The target is immunity protein 50 of a polymorphic toxin system from Saccharothrix: MMNAHLNIYFEYLRRASWSMTRVVVENDGDNVSLSVEATSPGEGLVLRLRFSGVTGLRLQQSEGFSLDLQIIDMTSDGWEGLRYKVTDPEHDILAFWCEDVQVDTL

The starting design is a 74-residue minibinder: NSIDRIKLEIEIDPNGTWKLTLEIYGTDGGEEEEETITVEAPPMNDDGLDFLLRYFMRALEAALARRRRRERRQ

Structure prediction before any mutation:
Amino acid sequence: MMNAHLNIYFEYLRRASWSMTRVVVENDGDNVSLSVEATSPGEGLVLRLRFSGVTGLRLQQSEGFSLDLQIIDMTSDGWEGLRYKVTDPEHDILAFWCEDVQVDTL
Amino acid sequence: NSIDRIKLEIEIDPNGTWKLTLEIYGTDGGEEEEETITVEAPPMNDDGLDFLLRYFMRALEAALARRRRRERRQ
Repeated sequence: MMNAHLNIYFEYLRRASWSMTRVVVENDGDNVSLSVEATSPGEGLVLRLRFSGVTGLRLQQSEGFSLDLQIIDMTSDGWEGLRYKVTDPEHDILAFWCEDVQVDTL
Repeated sequence: NSIDRIKLEIEIDPNGTWKLTLEIYGTDGGEEEEETITVEAPPMNDDGLDFLLRYFMRALEAALARRRRRERRQ
């Protein structure tokens, strides 16, 4: 069973090339959240991904900043709290596991 | 003196310049405190930006560890 938000994300990726404009990481108690915002020429909106239950976070700078995050559903592997593995294979800006992902537009 | 919440914001402009804003919220002797550190990085491989990212990761881990200790006592 696939997260409907992931379908939306993949549809946006197929439609246009997106550039990251903002990344926010913060904690609320023991819960770490991460959000990514991106824009694309010709699109009149800001695409935002919100990740909750973030663990194992790695961050580093990169020359490239296109939004092309690989999000793998790890539910079939049975690991609690590690539902999605998120990586940035092109630029390696971030890598982490998370419990949930939500996609919306601004 | 404790760290209750930490937030890192990375803004990336079209030329690839990164602006990092690190906000640390905590208490010192019962008073709420906020500390803000901002660094702008030129293109790629900037030692100052890399240092701040590593500092953020350590501070986040410390905040999470401190919270777990507080909750176990309660």

The site centres on a target strand running from Met20 to Asp28. The binder's first strand pairs with it through backbone hydrogen bonds, while the binder's helix lies across target Val25, Val32 and a loop containing Leu57, Leu59, Gln60 and Gln61. All complexes described here are modelled, and every binding outcome is a prediction drawn from them, not a measurement. Each variant is built on the incumbent, the best design so far, and compared with it.

## Variant 1

From what the model says, Arg5Lys/Lys7Arg/Leu53Arg likely diminishes binding sharply. Binder Lys5 picks up target Asp28, and Arg7 keeps the old lysine's contacts with target Val24 and Glu26, still near the like charge of Arg22. In the binder's helix, Leu53 rested against target Gln60, whereas Arg53 finds no lasting partner. Binder Phe56 also loses target Leu59, suggesting that a charge at 53 unsettles the helix's fit.

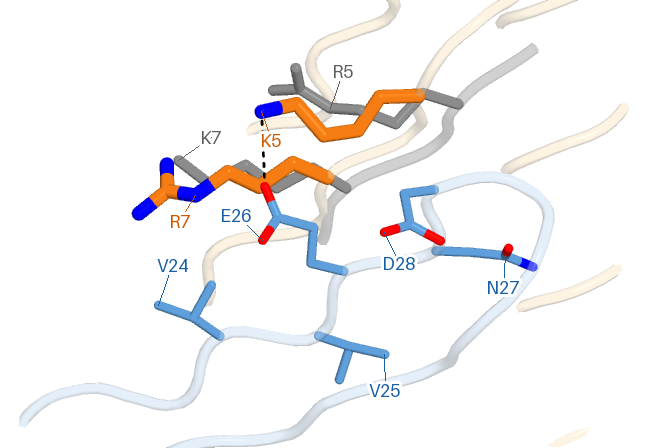
Lys7Arg and Arg5Lys beside target Val24 to Asp28, with old side chains in gray, new ones in orange and target residues in blue. Throughout, dashed lines are the polar contacts of just the one model drawn; the text goes by what most predictions agree on, which may be fewer bonds.

## Variant 2

Glu9Ala/Ile10Leu/Leu49Gln/Phe56Tyr is predicted to destabilize the complex severely. The model cannot place this variant reliably, so only the old contacts offer clues. Alanine cannot reproduce binder Glu9's salt bridge to target Arg22, and tyrosine brings a hydroxyl to where Phe56 met the nonpolar target residues Val25 and Leu59. Either could be costly.

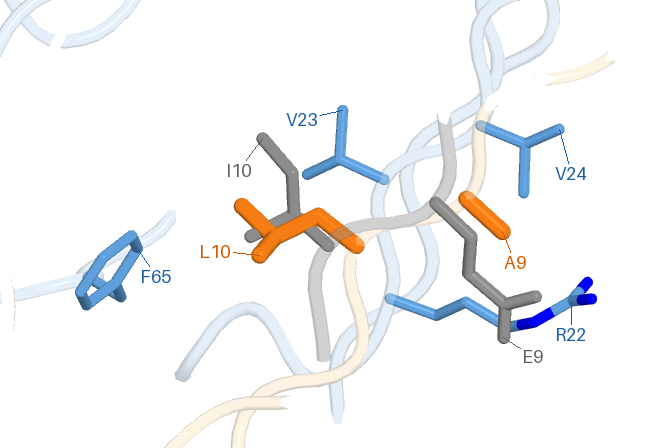
Ile10Leu and Glu9Ala with target Arg22, Val23, Val24 and Phe65.

## Variant 3

Arg5Lys/Trp18Gln/Leu53Arg, applied to this binder, yields a much looser binder in the prediction. No dependable bound arrangement emerges. Binder Trp18 had leaned on target Gln60, Gln61 and Ile93, but the other two edits also appeared in variant 1, so losing tryptophan need not be the cause.

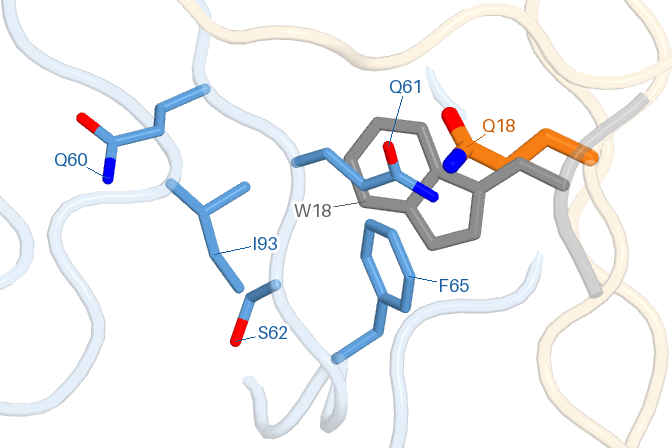
Trp18Gln with target Gln60, Gln61, Ser62, Phe65 and Ile93.

## Variant 4

Given Leu8Phe/Glu9Met/Leu49Tyr/Phe56Met, the variant is expected to fall far short of the incumbent. Its position on the target is uncertain. Methionine at binder position 9 removes the charge that paired with target Arg22, while the helix edits alter side chains that met target Gln61, Val25 and Leu59. Their effects cannot be separated.

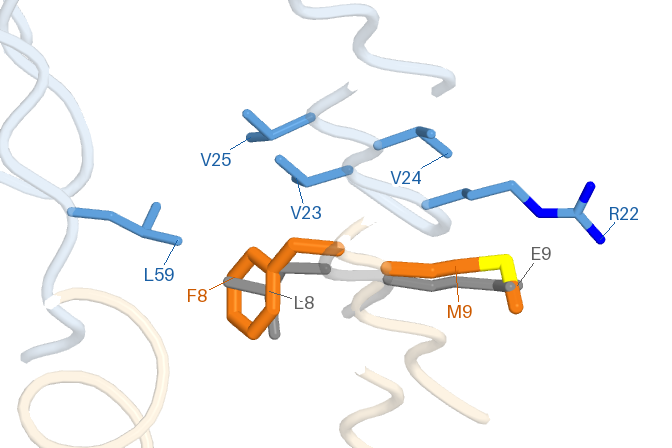
Leu8Phe and Glu9Met with target Arg22 to Val25 and Leu59.

## Variant 5

Leu8Phe/Leu49Tyr/Arg68Met likely weakens binding greatly, according to the model, which again settles on no clear complex. Binder Leu8 made a backbone hydrogen bond to target Val25, Leu49 touched target Gln61, and Arg68 had no regular partner. The two new rings might crowd the interface together, although no new contacts are available to check this.

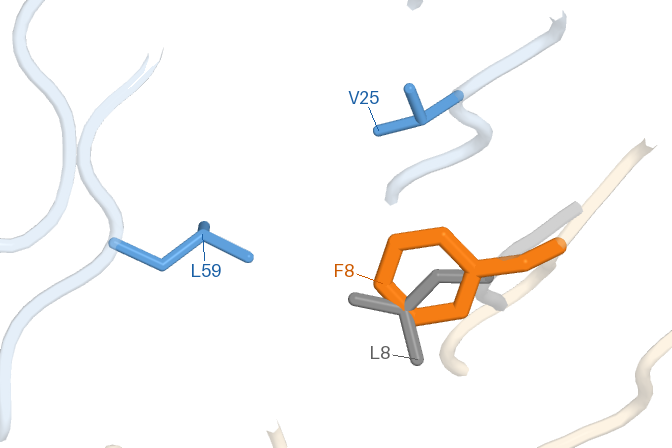
Leu8Phe with target Val25 and Leu59.

## Variant 6

The computed outcome of Ile6Leu/Trp18Arg/Met44Glu/Leu53Ile is a more stable complex. Binder Leu6 preserves the backbone bonding to target Asn27. Arg18 gives up tryptophan's partners and lies against target Phe65, a type of pairing that suits arginine's flat, charged end. Glu44 lets go of target Glu63.

Binder Ile53 now meets target Leu59 and Gln61, where leucine met Gln60, and binder Ile12 gains target Met20. This added nonpolar contact may outweigh what is lost, including binder Phe56's contact with Leu59, but no single edit can take the credit. All four carry forward in the new incumbent.

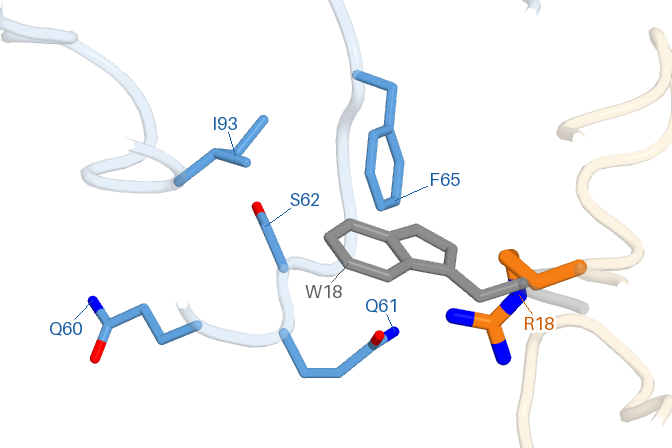
Trp18Arg with target Gln60, Gln61, Ser62, Phe65 and Ile93.

## Variant 7

Lys7His/Ile12Trp/Arg18Tyr yields a far looser binder in the model. Binder His7 hydrogen-bonds to target Glu26 but no longer covers Val24. Trp12 exchanges target Met20 for Arg22 and Val23, and Tyr18 fails to keep arginine's contact with target Phe65. The rings plausibly fit this end of the site less well, despite the new contacts they bring.

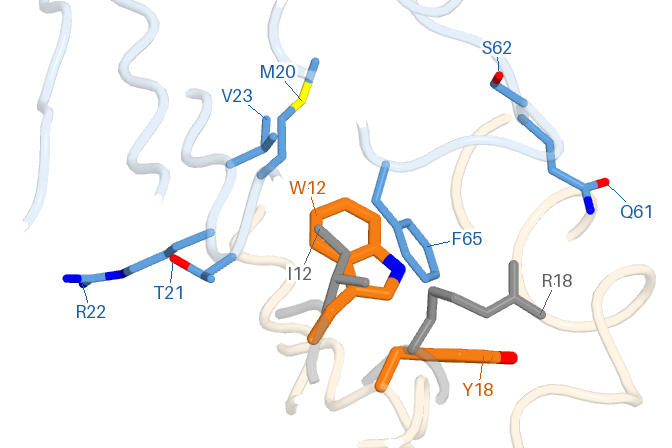
Ile12Trp and Arg18Tyr with target Met20 to Val23, Gln61, Ser62 and Phe65.

## Variant 8

With Leu8Phe/Asp46Thr/Ile53Arg/Arg67Ala, the variant is expected to trail the incumbent by a wide margin. The model offers no trustworthy placement. Alanine removes binder Arg67's salt bridge to target Asp30, and arginine replaces the isoleucine beside target Leu59. Arg53 has now accompanied several large setbacks, which suggests that this spot suits a nonpolar side chain.

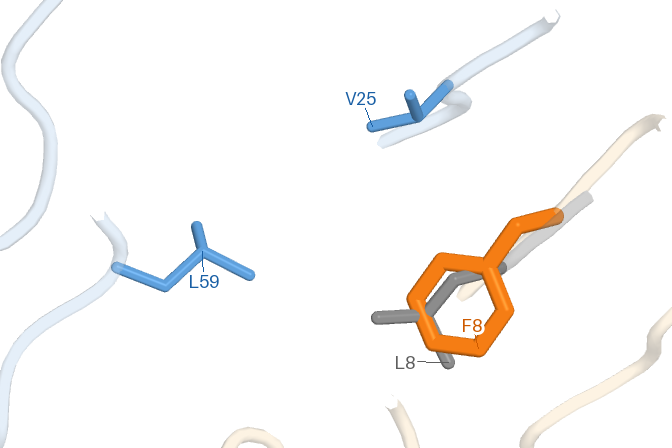
Leu8Phe beside target Val25 and Leu59.

## Variant 9

The model suggests that Asp4Lys/Lys7Arg/Leu8Phe enhances binding. Binder Arg7 forms a salt bridge with target Glu26 while still covering Val24. Phe8 keeps the backbone bond to target Val25 and reaches Leu59, which binder Phe56 also regains as Met57 loses it. Lys4 drops aspartate's hydrogen bond to target Asn27 and only grazes the turn there, though its charge may suit nearby target Asp28.

All three edits enter the incumbent. Arg7 and Phe8 both appeared in earlier losing variants, so a failed combination does not rule out each edit within it.

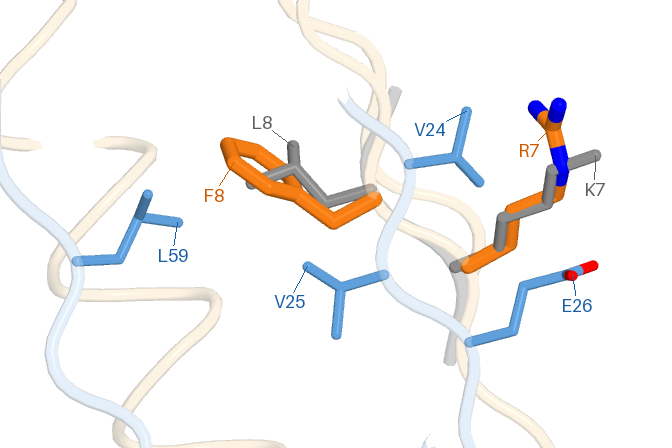
Lys7Arg and Leu8Phe with target Val24, Val25, Glu26 and Leu59.

## Variant 10

Ile10Asn/Glu11Asp/Leu60Phe is computed to destabilize the complex heavily, and no convincing binding mode remains. Binder Ile10 paired with the backbone of target Val23, and asparagine is less inclined to form a strand. Aspartate shortens the acid that reached target Arg22, while phenylalanine adds bulk where binder Leu60 met target Asn27. Any of these may contribute.

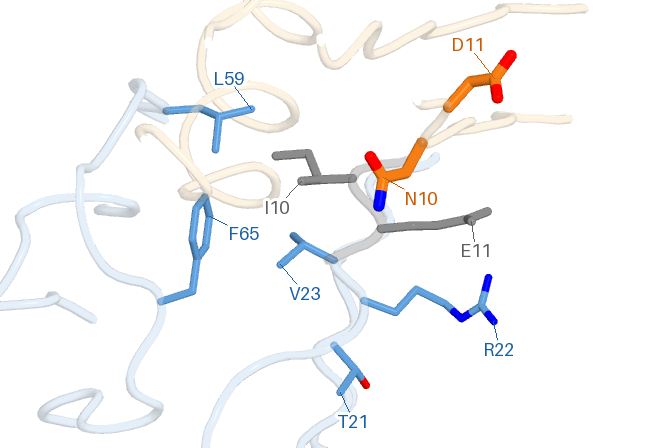
Ile10Asn and Glu11Asp, with the variant laid onto the earlier design's pose, beside target Thr21 to Val23, Leu59 and Phe65.

## Variant 11

Glu9Asp/Ile12Leu/Leu49Lys/Leu64Val gives a much weaker predicted binder. Binder Asp9 retains the salt bridge to target Arg22 but no longer lies along its side chain, and the shorter Val64 hardly reaches target Val32. Leu12 keeps isoleucine's partners, and Lys49 moves closer to target Gln61. Binder Arg18 and Ile53 lose target Phe65 and Gln60, respectively, so looser packing overall may explain the drop.

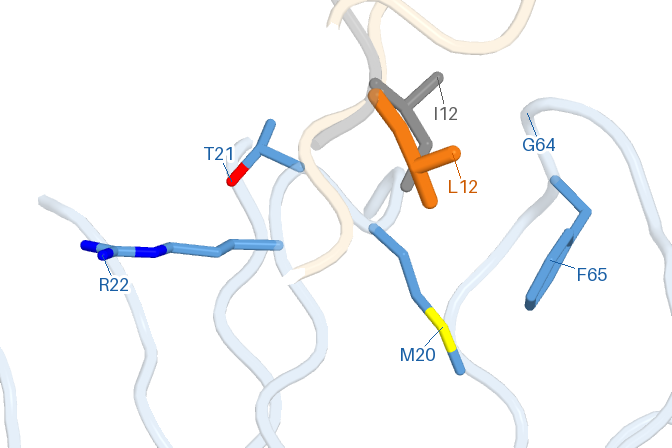
Ile12Leu with target Met20, Thr21, Arg22, Gly64 and Phe65.

## Variant 12

Given Arg7Glu/Ile53Arg/Ala62Ile/Arg67Ala, expect binding far below the incumbent's. The model cannot say with confidence where this variant sits. Reversing the charge at binder position 7 would turn a salt bridge with target Glu26 into repulsion. Arginine also returns to position 53, where isoleucine nestled against target Leu59, Gln60 and Gln61.

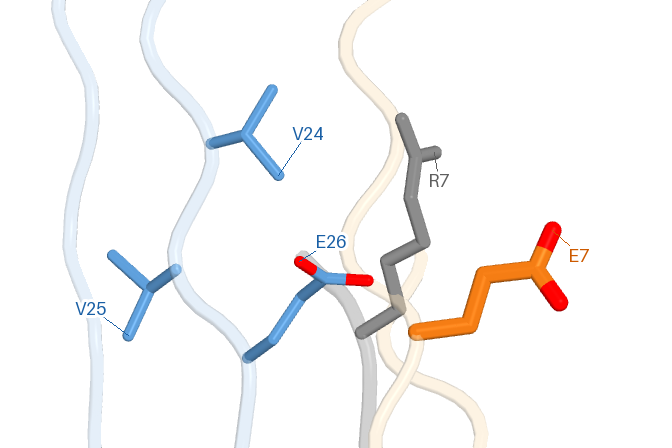
Arg7Glu, with the variant laid onto the earlier design's pose, beside target Val24, Val25 and Glu26.

## Variant 13

From the model, Lys4Pro/Leu6Lys/Glu9Asp likely reduces binding substantially. Binder Pro4 skims the same target turn that lysine did, and Lys6 keeps the backbone bond to target Asn27. Asp9 again holds the salt bridge to target Arg22 without lying against it, and binder Ile53 slips from target Gln60. Other contacts are gained, so these modest shifts do not fully explain so large a loss.

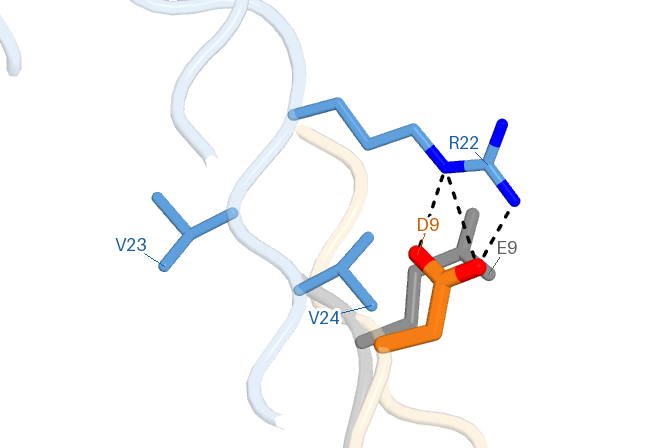
Glu9Asp with target Arg22, Val23 and Val24.

## Variant 14

The predicted outcome of Glu9Phe/Ile10Met/Asp50Thr is a strongly destabilized complex, with no well-defined geometry. Binder Asp50 only brushed target Gln61, which makes the strand edits the likelier causes. Phenylalanine cannot supply Glu9's charge opposite target Arg22, and methionine lacks the branching near the backbone that makes Ile10 a good strand former.

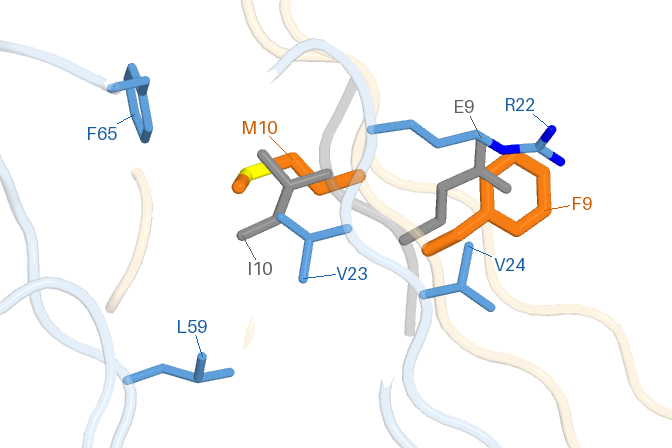
Glu9Phe and Ile10Met with target Arg22 to Val24, Leu59 and Phe65.

## Variant 15

Applied to the incumbent, Arg7Tyr/Phe8Ile/Ile10Lys/Leu64Met yields a far looser binder by prediction. No reliable complex is found. The edits remove the charge facing target Glu26 and the ring touching target Leu59, and reshape the side chain against target Val32. Binder Lys10 would also put a charge near nonpolar target Val23.

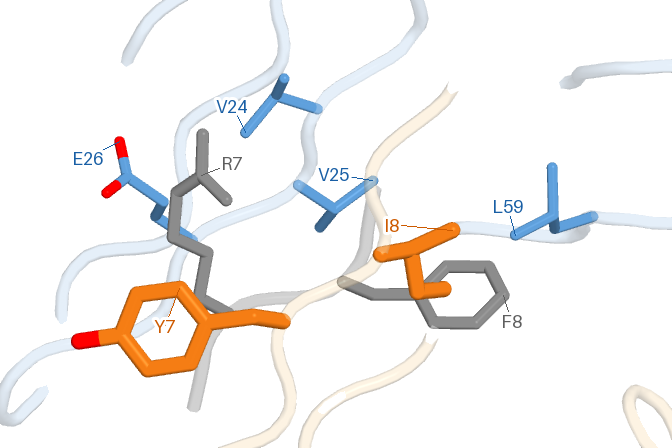
Arg7Tyr and Phe8Ile, with the variant laid onto the earlier design's pose, beside target Val24 to Glu26 and Leu59.

## Variant 16

Arg7Glu/Ile24Gln/Leu64Ile/Glu71Arg is expected to leave the variant far behind the incumbent. Its placement is unresolved. Binder Arg71 could relieve the repulsion from target Asp30, but Glu7 again sets an acid opposite target Glu26, and Ile64 alters the side chain that met target Val32. Binder Ile24 had no sustained contact with the target, so any effect there probably acts through the binder's own fold.

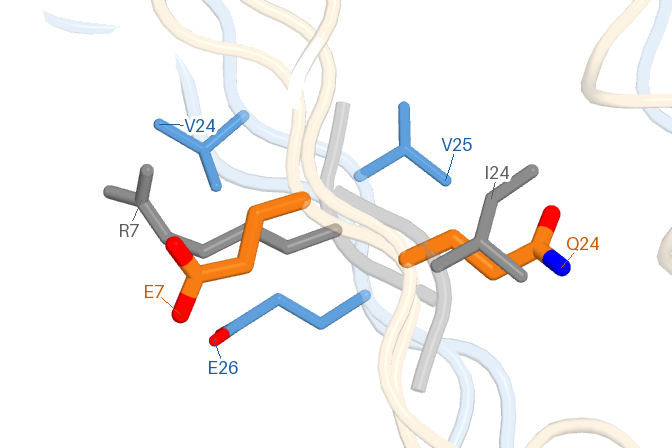
Arg7Glu and Ile24Gln, with the variant laid onto the earlier design's pose, and target Val24, Val25 and Glu26.

## Variant 17

The model indicates that Ile10Gln/Ile12Ser/Glu71Arg diminishes binding. Binder Gln10 and Ser12 keep their backbone bonds to target Val23 and Thr21, but serine gives up the side-chain contacts with target Met20, Thr21 and Phe65. Binder Arg71 removes the like-charge pairing with target Asp30 yet scarcely touches it, and Arg18 gains a hydrogen bond to the backbone of target Ser62. These gains apparently do not repay the lost nonpolar contact.

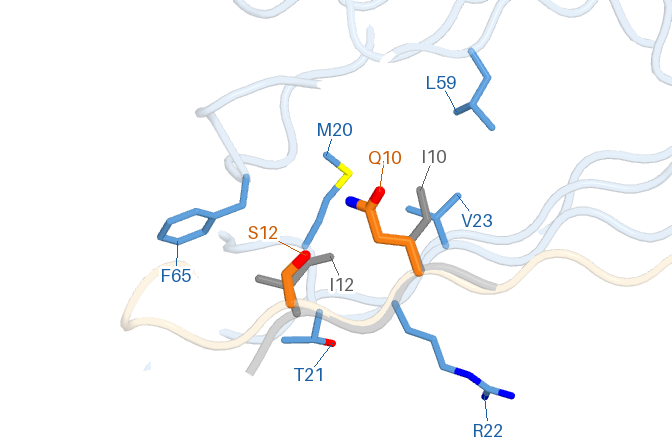
Ile12Ser and Ile10Gln with target Met20 to Val23, Leu59 and Phe65.

## What the predictions favor

The best design overall is variant 9, which carries Asp4Lys/Ile6Leu/Lys7Arg/Leu8Phe/Trp18Arg/Met44Glu/Leu53Ile. It has a confidently modelled interface and is predicted to bind far better than the starting design.

Its sequence is: NSIKRLRFEIEIDPNGTRKLTLEIYGTDGGEEEEETITVEAPPENDDGLDFLIRYFMRALEAALARRRRRERRQ

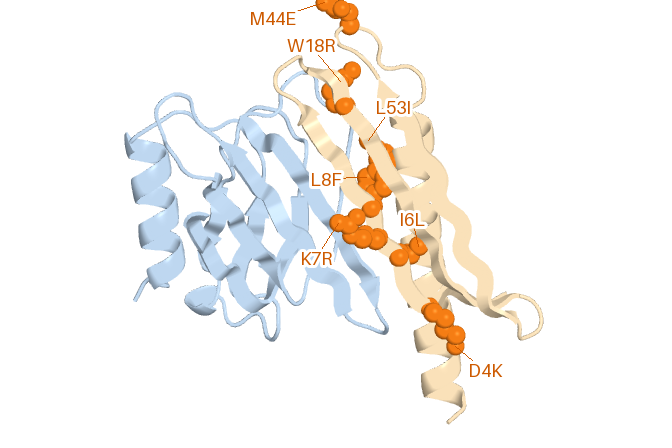
The whole final complex, with the target in pale blue, the binder in pale orange and side chains that differ from the start as orange spheres.

Edits always came in groups, so each preference is an inference. The predictions favor a binder strand whose residues 6, 8, 10 and 12 pair with the backbone of target Asn27, Val25, Val23 and Thr21. On one face of that strand, charges complement the target: Arg7 meets target Glu26, while Glu9 and Glu11 meet target Arg22. On the other face, nonpolar side chains are preferred, with Phe8 reaching target Leu59, isoleucine at 10, and Ile12 against target Met20 and Phe65. Binder Arg18 adds to the contact with Phe65.

The binder's helix is best kept nonpolar where it faces the target, with Ile53 and Phe56 around target Leu59, Met57 on target Leu57, Leu60 by target Asn27 and Leu64 on target Val32. The predictions argue against arginine at binder position 53, an acid at 7, and shortening or neutralizing Glu9. Every variant that replaced binder Ile10, Ile12, Leu49 or Leu64 also lost ground, even with similar side chains, so shape appears to matter here along with chemistry.